Changing a nanobody against 6-carboxy-5,6,7,8-tetrahydropterin synthase

Target, the synthase from a bacterium of the Terrabacteria group: MYQLVVQVSFCGAHFLRDYEGPCANLHGHNYRVEARVSGSQLDGSGMLVDFKRVKQLLEDIVCPFDHRVTNEVPPFDEMNPTAENMARFVYGRLTEAVRPLGLKVDSVGIWETEKYGAFYSPGE

Starting nanobody (VHH): EVQLVESGGGLVQAGGSLRLSCAASGSIDIIYKSRWYRQAPGKQRELVASISDSGRTKYVDSVKGRFTISRDNAENTLYLQMNSLKPEDTAVYYCWDLIQDLLPYRYWGQGTQVTVSS

Backbone model:
């Protein structure tokens, strides 16, 4: 079993609906996004997958959020753009994107700051 | 795949009550938000009530105090208790859910007719 780690970043702003606290107000983050992708079968070049391929897929997924108010970008127009919800959303999108490649997404992490992040991985 | 099925509509006299149900079935992990919409003949579909995953509710002014939205999370069933019904409440009522299995998608029911006679 082989695992690749790919990271991308974007910047955006958000606020939390139905919340009592400072995060209910519009605020910005420089997000770091990490994806861990695994599989067992190497291609003819001895790679699980080209890193650039996974990086591009991940960039395409997060691109709609870059330099935006995340609350304006579906599905976050209808659900709170917490790091947890964003991690799970990116997980789902990347899982669809890598399934034709025979790969599994193990986890996705979203850091809102250098110190605070949320990871999503499927439960057992 | 997720399916939404409304029930509980029908003909009722003004001042009466009905309870609409919307059962969600299929592969469901999280329901983030639920809404009831209605569409009267010749009018645009309008929001009636919403409930978030935290339980916060909102209502259009014309139904406040008369209608109550609720959800049974164990049964994935959305309800609309409609009291003190008026002829102007006559419409097809639609449930709407934002539901996630792998990804969050918006789902609509087929609608149930509510007719309030004077």
């Amino acid at each position: 079993m082989y695992q690749l780690v790919v990271q991308v970043s974007f910047c955006g702003a958000h606020f939390l609906r139905d919340y009592e606290g400072p995060c209910a107000n519009l605020h910005g983050h420089n997000y770091r996004v990490e994806a861990r992708v695994s599989g067992s079968q190497l291609d003819g070049s001895g790679m699980l997958v080209d890193f650039k391929r996974v990086k591009q897929l991940l960039e395409d997924i997060v691109c709609p959020f870059d330099h935006r108010v995340t609350n304006e970008v579906p599905p976050f127009d209808e659900m709170n753009p917490t790091a947890e919800n964003m991690a799970r959303f990116v997980y789902g999108r990347l899982t669809e994107a890598v399934r034709p490649l025979g790969l599994k997404v193990d986890s996705v992490g979203i850091w809102e700051t250098e110190k605070y992040g949320a990871f999503y991985s499927p439960g057992e | 795949e997720v399916q939404l099925v409304e029930s509980g509509g029908g003909l009722v006299q003004a001042g009466g009550s009905l309870r609409l149900s919307c059962a969600a079935s299929g592969s469901i992990d999280i329901i983030y938000k639920s809404r009831w919409y209605r569409q009267a003949p010749g009018k645009q579909r309008e929001l009636v009530a919403s409930i978030s995953d935290s339980g916060r509710t909102k209502y259009v002014d014309s139904v406040k105090g008369r209608f109550t939205i609720s959800r049974d999370n164990a049964e994935n069933t959305l309800y609309l208790q409609m009291n003190s019904l008026k002829p102007e409440d006559t419409a097809v009522y639609y449930c709407w859910d934002l539901i996630q299995d792998l990804l969050p998608y918006r789902y609509w029911g087929q609608g149930t007719q509510v007719t309030v006679s004077s």

The site on the target comprises the helical residues Asn85, Arg88, Phe89, Tyr91, Gly92, Arg93, Thr95 and Glu96, and the loop residues Asp18, Pro74, Pro75, Asp77, Glu78, Met79 and Asn80. The starting nanobody meets it with all three of its binding loops, CDR1, CDR2 and CDR3. Residues are numbered sequentially along each chain, without an antibody numbering scheme.

All structures and statements about binding here come from computation, and none has been checked by experiment. Each mutant is made from, and compared with, the best design so far, called the incumbent.

Mutant 1. What does Y32H/L98W do? The nanobody's Tyr32, in CDR1, rests against target Met79, while its Leu98, in CDR3, lies against target Glu78 and Met79. Result: the pair is predicted to weaken binding greatly, and the starting design remains the incumbent. The mutant has no reliable modelled pose. Tryptophan may crowd the leucine's space, or histidine may cover the methionine poorly, but the two effects cannot be separated.

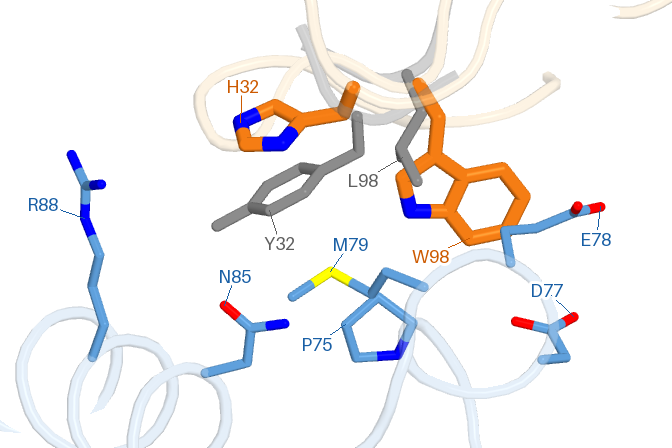
Y32H/L98W is laid onto the earlier pose, with old side chains gray, new ones orange and target residues, including Glu78 and Met79, blue. These views use one predicted model apiece and draw its polar contacts as dashes; the description keeps to bonds found in a majority of the models.

Mutant 2. How does D101S fare? Asp101, in the nanobody's CDR3, only grazes target Arg88. Result: this change is predicted to strengthen binding and is carried forward. Serine also just grazes Arg88, and the nanobody's Asp29 loses its close packing against that arginine, so the contacts do not explain the gain. Possibly a small, neutral residue suits the loop better than a charge with no firm partner.

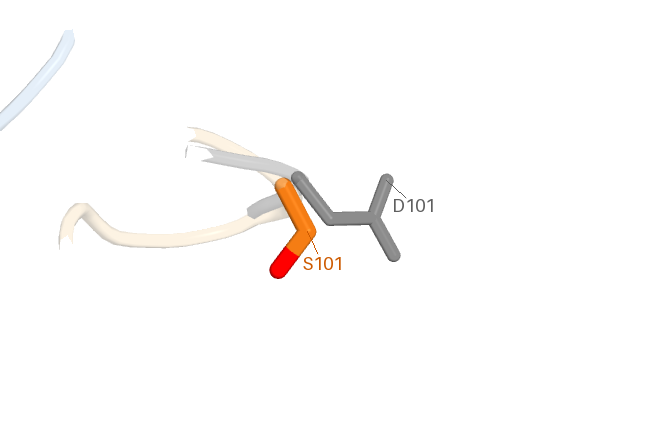
D101S is shown in close-up, with no target residue near enough to be drawn.

Mutant 3. What follows from Q100W? The nanobody's Gln100, in CDR3, leans on target Arg88. Result: binding is predicted to strengthen, and Trp100 joins Ser101 in the incumbent. The tryptophan keeps the Arg88 contact and extends to target Met79, Asn85 and Phe89, while the nanobody's Ser101 gains a backbone hydrogen bond to Arg88. The broad indole ring probably covers nonpolar surface between the target's loop and helix that glutamine leaves open.

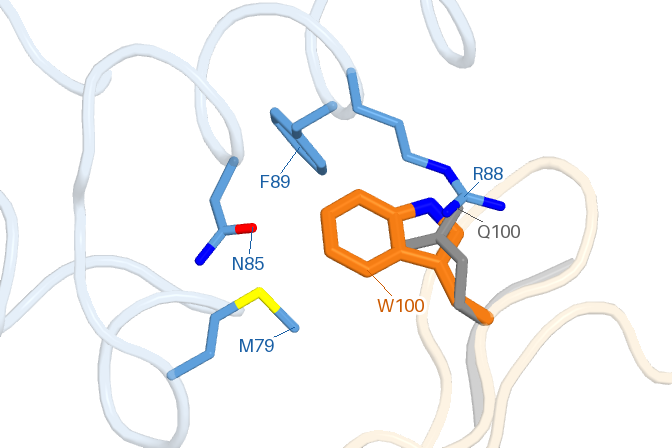
Q100W is shown with target Met79, Asn85, Arg88 and Phe89.

Mutant 4. What is the effect of L98T? The nanobody's Leu98 sits against Glu78 and Met79 in the target loop. Result: the change is predicted to weaken binding sharply and is dropped. Threonine loses Glu78 and only brushes Met79, and a salt bridge between the nanobody's Lys58 and target Asp18 also disappears. The shorter, more polar side chain probably cannot fill the space that leucine occupies.

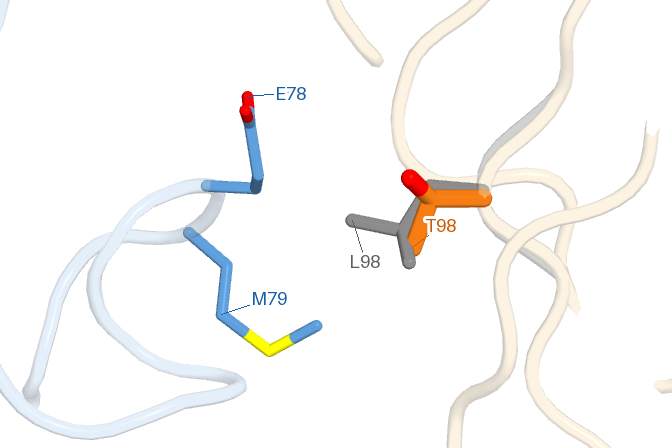
L98T is shown with target Glu78 and Met79.

Mutant 5. How does D29T/R35K compare? Both nanobody residues form salt bridges, Asp29 with target Arg88 and Arg35 with target Glu78. Result: predicted binding is about the same, so the incumbent stays. Thr29 has no lasting target contact, whereas Lys35 keeps the bridge to Glu78. Elsewhere in the nanobody, Trp100 gains a backbone hydrogen bond to Arg88 and Leu98 loses contact with Glu78. The Asp29 bridge seems dispensable, although gains and losses may be cancelling.

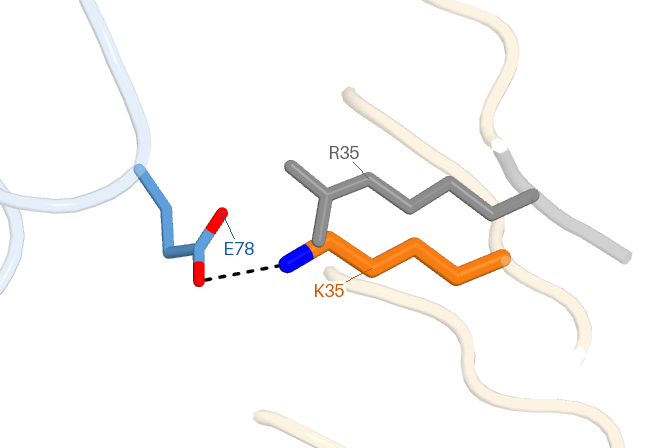
R35K is shown with target Glu78.

Mutant 6. What happens with R106K? Arg106, in the nanobody's CDR3, forms a salt bridge with target Asp77. Result: the change is predicted to leave binding essentially unchanged and is not kept. Lysine makes the same bridge, which suggests that either long, positively charged side chain can serve here.

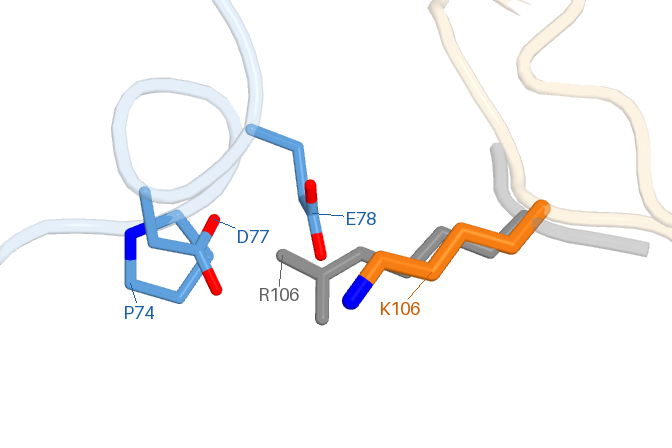
R106K is shown with target Pro74, Asp77 and Glu78.

Mutant 7. What does S101I/P104M bring? In CDR3, Ser101 makes its backbone hydrogen bond to target Arg88, and Pro104 nestles against target Pro75, Met79 and Phe89. Result: the mutant is predicted to weaken binding severely and is set aside. It cannot be placed on the target with confidence. Losing proline's rigid ring could loosen the loop, and a branched isoleucine could strain it, so either change may be responsible.

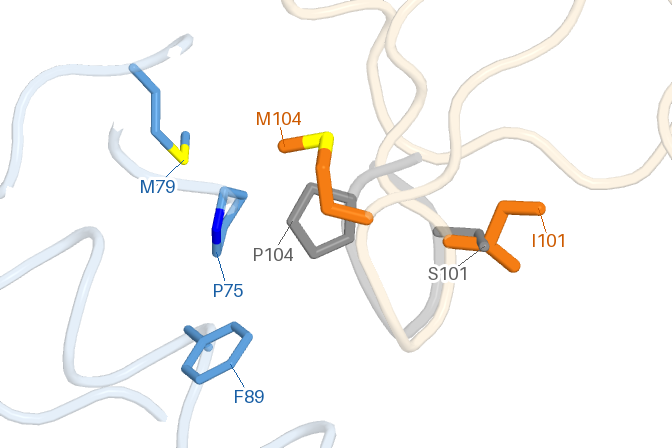
S101I/P104M is shown with target Pro75, Met79 and Phe89.

Mutant 8. And P104W? The nanobody's Pro104 occupies the nonpolar patch formed by target Pro75, Met79 and Phe89. Result: this change is predicted to weaken binding greatly, and proline stays. Tryptophan touches Pro75 and Met79 but misses Phe89. Other CDR3 contacts go too: Leu98 with target Met79, Trp100 with target Asn85, and Leu102 with target Glu96. The spread of losses suggests that the compact proline helps seat the whole loop in a way that the bulky ring cannot.

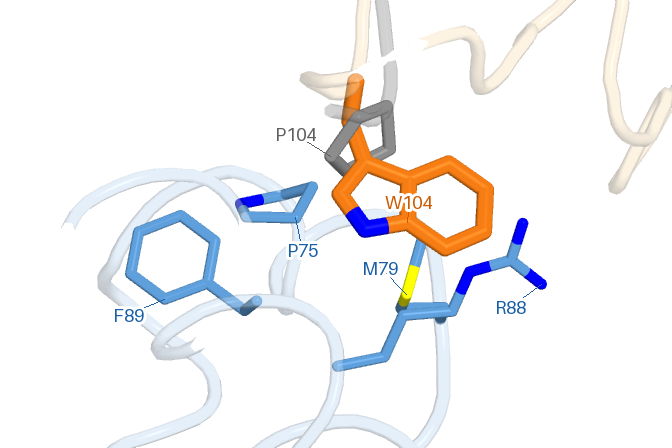
P104W is shown with target Pro75, Met79, Arg88 and Phe89.

Mutant 9. Where does L102H lead? Leu102, in CDR3, lies along the target helix, against Tyr91, Gly92, Thr95 and Glu96. Result: binding is predicted to weaken, and the incumbent is retained. Histidine hydrogen-bonds to the Gly92 backbone and still touches Thr95 and Glu96, but it loses Tyr91, and the nanobody's Leu103 loses Glu96. The new polar bond apparently does not make up for leucine's nonpolar fit.

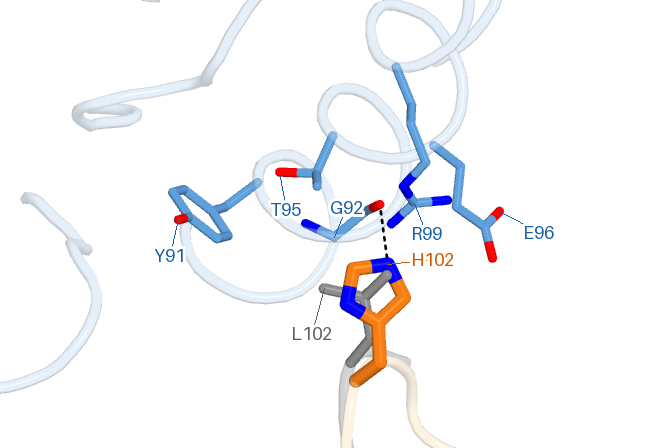
L102H is shown with target Tyr91, Gly92, Thr95, Glu96 and Arg99.

Mutant 10. What comes of S101I/L103P? The nanobody's Ser101 bonds through its backbone to target Arg88, and its Leu103 covers target Phe89, Gly92, Arg93 and Glu96. Result: the pair is predicted to weaken binding by a wide margin and is discarded. No dependable pose emerges. Proline would remove leucine's reach and constrain the backbone, but S101I also appears in mutant 7 and is never tested alone, so the cause remains open.

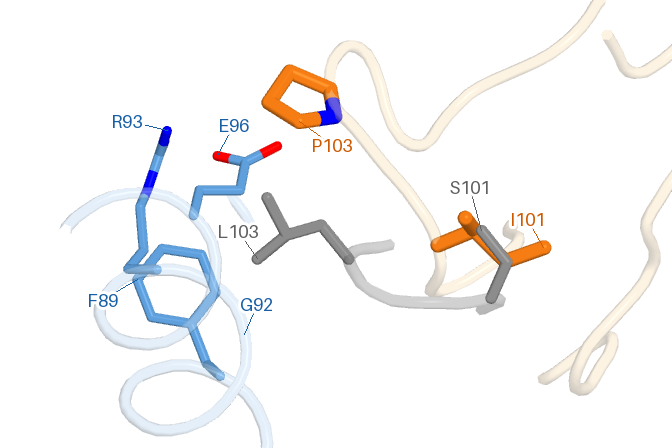
S101I/L103P is laid onto the earlier pose, with target Phe89, Gly92, Arg93 and Glu96.

Mutant 11. How does S101T/P104K perform? The starting contacts are those of the nanobody's Ser101 backbone with target Arg88, and of its Pro104 with target Pro75, Met79 and Phe89. Result: binding is predicted to weaken drastically, and neither change is kept. The mutant's position on the target is uncertain. Lysine would bring charge and flexibility to a nonpolar patch. That fits the other Pro104 replacements, though Thr101 may contribute.

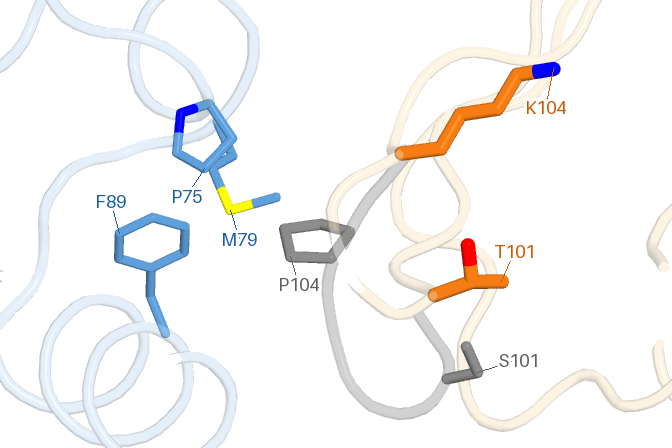
S101T/P104K is laid onto the earlier pose, with target Pro75, Met79 and Phe89.

Mutant 12. What does R56N/L102N do? In the incumbent, Arg56 of CDR2 hydrogen-bonds to the backbone of target Asp18, and Leu102 contacts target Tyr91, Gly92, Thr95 and Glu96. Result: the mutant is predicted to weaken binding and goes no further. Asn56 only skims Asp18, and Asn102 only skims Gly92. The nanobody's Leu103 loses target Glu96, while its Tyr32 gains a hydrogen bond to target Asn85. As with histidine, a polar residue seems a poor match at 102, but the shortened side chain at 56 may share the cost.

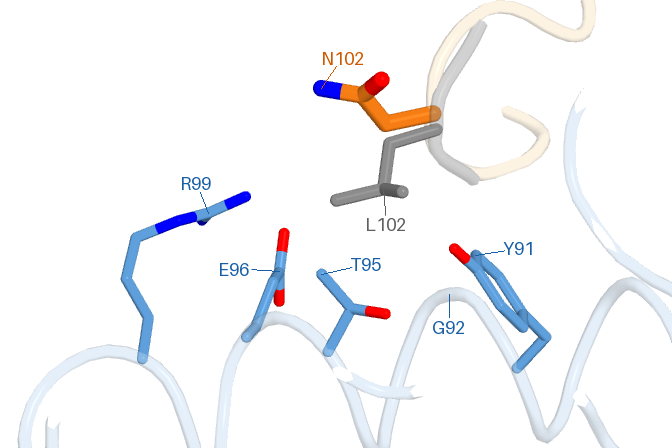
L102N is shown with target Tyr91, Gly92, Thr95, Glu96 and Arg99.

Mutant 13. What is the effect of W96R? The nanobody's Trp96, at the base of CDR3, rests against target Glu78. Result: the change is predicted to weaken binding heavily, so tryptophan remains. No trustworthy pose is found, even though arginine could in principle pair with glutamate. The nanobody's Lys33 and Arg35 already do that, so another positive charge may add little, while the lost ring may have supported both the contact and the loop.

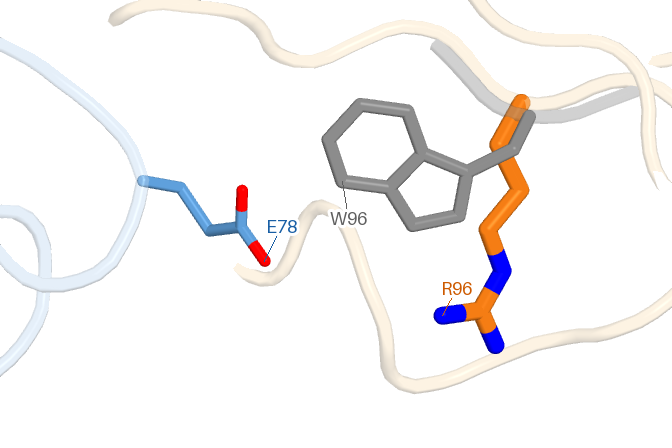
W96R is laid onto the earlier pose, with target Glu78.

Mutant 14. How does W100S/R106K fare? The nanobody's Trp100 spans target Met79, Asn85, Arg88 and Phe89, and its Arg106 pairs with target Asp77. Result: this combination is predicted to weaken binding and is not adopted. Ser100 retains only a glancing contact with Arg88, and the Ser101 backbone bond is lost. Lys106 keeps the Asp77 bridge and also touches target Glu78. Since R106K alone is neutral in mutant 6, losing the indole is the likely cause.

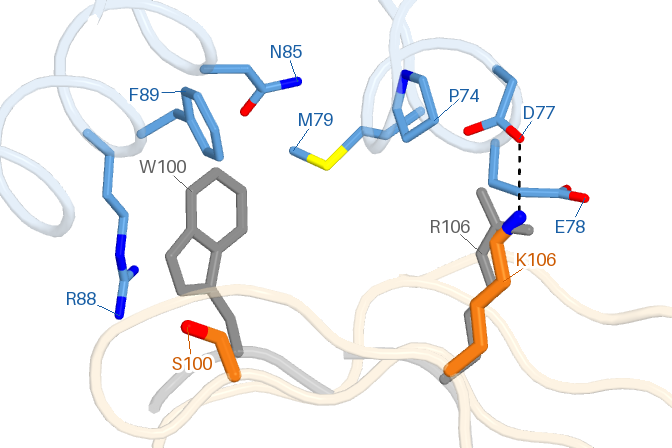
W100S/R106K is shown with target residues including Asp77, Met79, Arg88 and Phe89.

Mutant 15. What about W100T? The nanobody's Trp100 links Met79 in the target loop with Asn85, Arg88 and Phe89 in the helix. Result: binding is predicted to weaken greatly, and the incumbent stands. The mutant yields no convincing pose. Like serine and glutamine, threonine probably covers too little of this surface, though the contacts do not reveal why it costs more than serine.

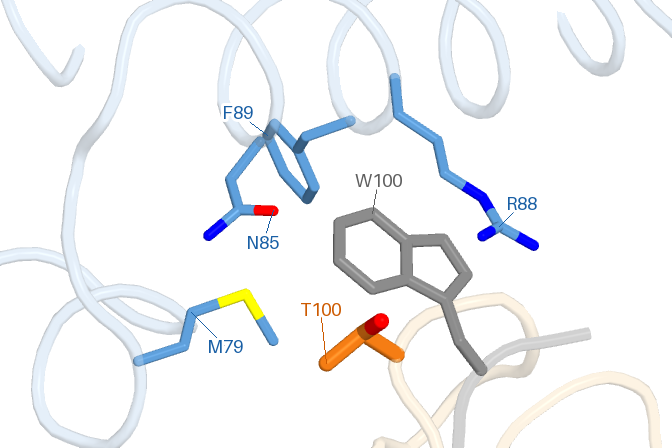
W100T is laid onto the earlier pose, with target Met79, Asn85, Arg88 and Phe89.

Mutant 16. What follows from I30Y/R35K? The nanobody's Ile30, in CDR1, has only a faint contact with target Arg88, and its Arg35 forms a salt bridge with target Glu78. Result: the pair is predicted to strengthen binding, and both changes enter the incumbent. Tyr30 is likewise only faintly in touch with Arg88, Lys35 keeps the bridge, and the nanobody's Leu103 loses target Glu96. These contacts do not account for the gain, and neither change is tested alone.

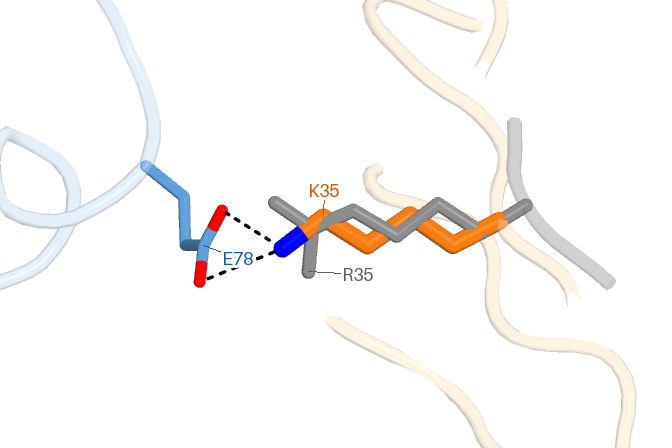
R35K is shown with target Glu78.

The best design overall carries I30Y/R35K/Q100W/D101S. It has a confidently modelled interface and is predicted to bind much more strongly than the starting nanobody.

Final nanobody: EVQLVESGGGLVQAGGSLRLSCAASGSIDYIYKSKWYRQAPGKQRELVASISDSGRTKYVDSVKGRFTISRDNAENTLYLQMNSLKPEDTAVYYCWDLIWSLLPYRYWGQGTQVTVSS

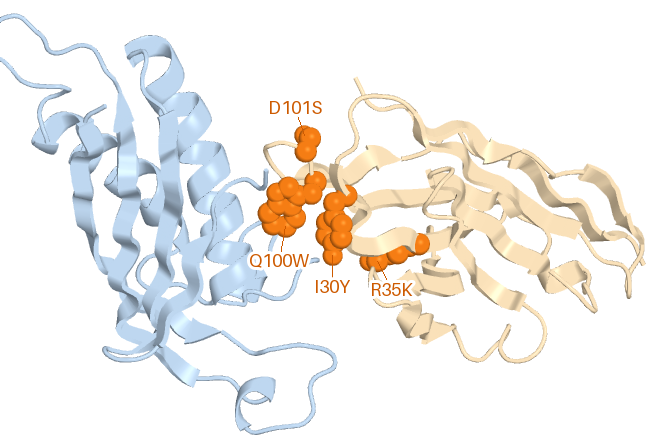
The whole final complex is shown with the target pale blue, the nanobody pale orange and the side chains that differ from the start as orange spheres.

What does this target want from a binder? The predictions favor a CDR3 that lays closely fitting nonpolar side chains across the target's loop and helix. That means a large aromatic ring at nanobody position 100, over target Met79, Arg88 and Phe89, and a compact proline at 104, against target Pro75, Met79 and Phe89. They also favor keeping Trp96 and Leu98 against the target loop and Leu102 along the helix. Leu103 lies on the helix too, though it is never changed alone. At 101, serine is preferred to aspartate.

Around this core, the favored design meets the target's acidic residues with positive charges: Lys33 and Lys35 at Glu78, Lys58 at Asp18, and Arg106 at Asp77. Lysine and arginine appear equally suitable at 106, and both keep the bridge at 35. Tyr30 and Lys35 are supported as a pair.

The predictions argue against small residues at 100, threonine at 98, polar residues at 102, arginine at 96 and replacing Pro104. They also caution against trading a good nonpolar fit for a new hydrogen bond or a possible salt bridge.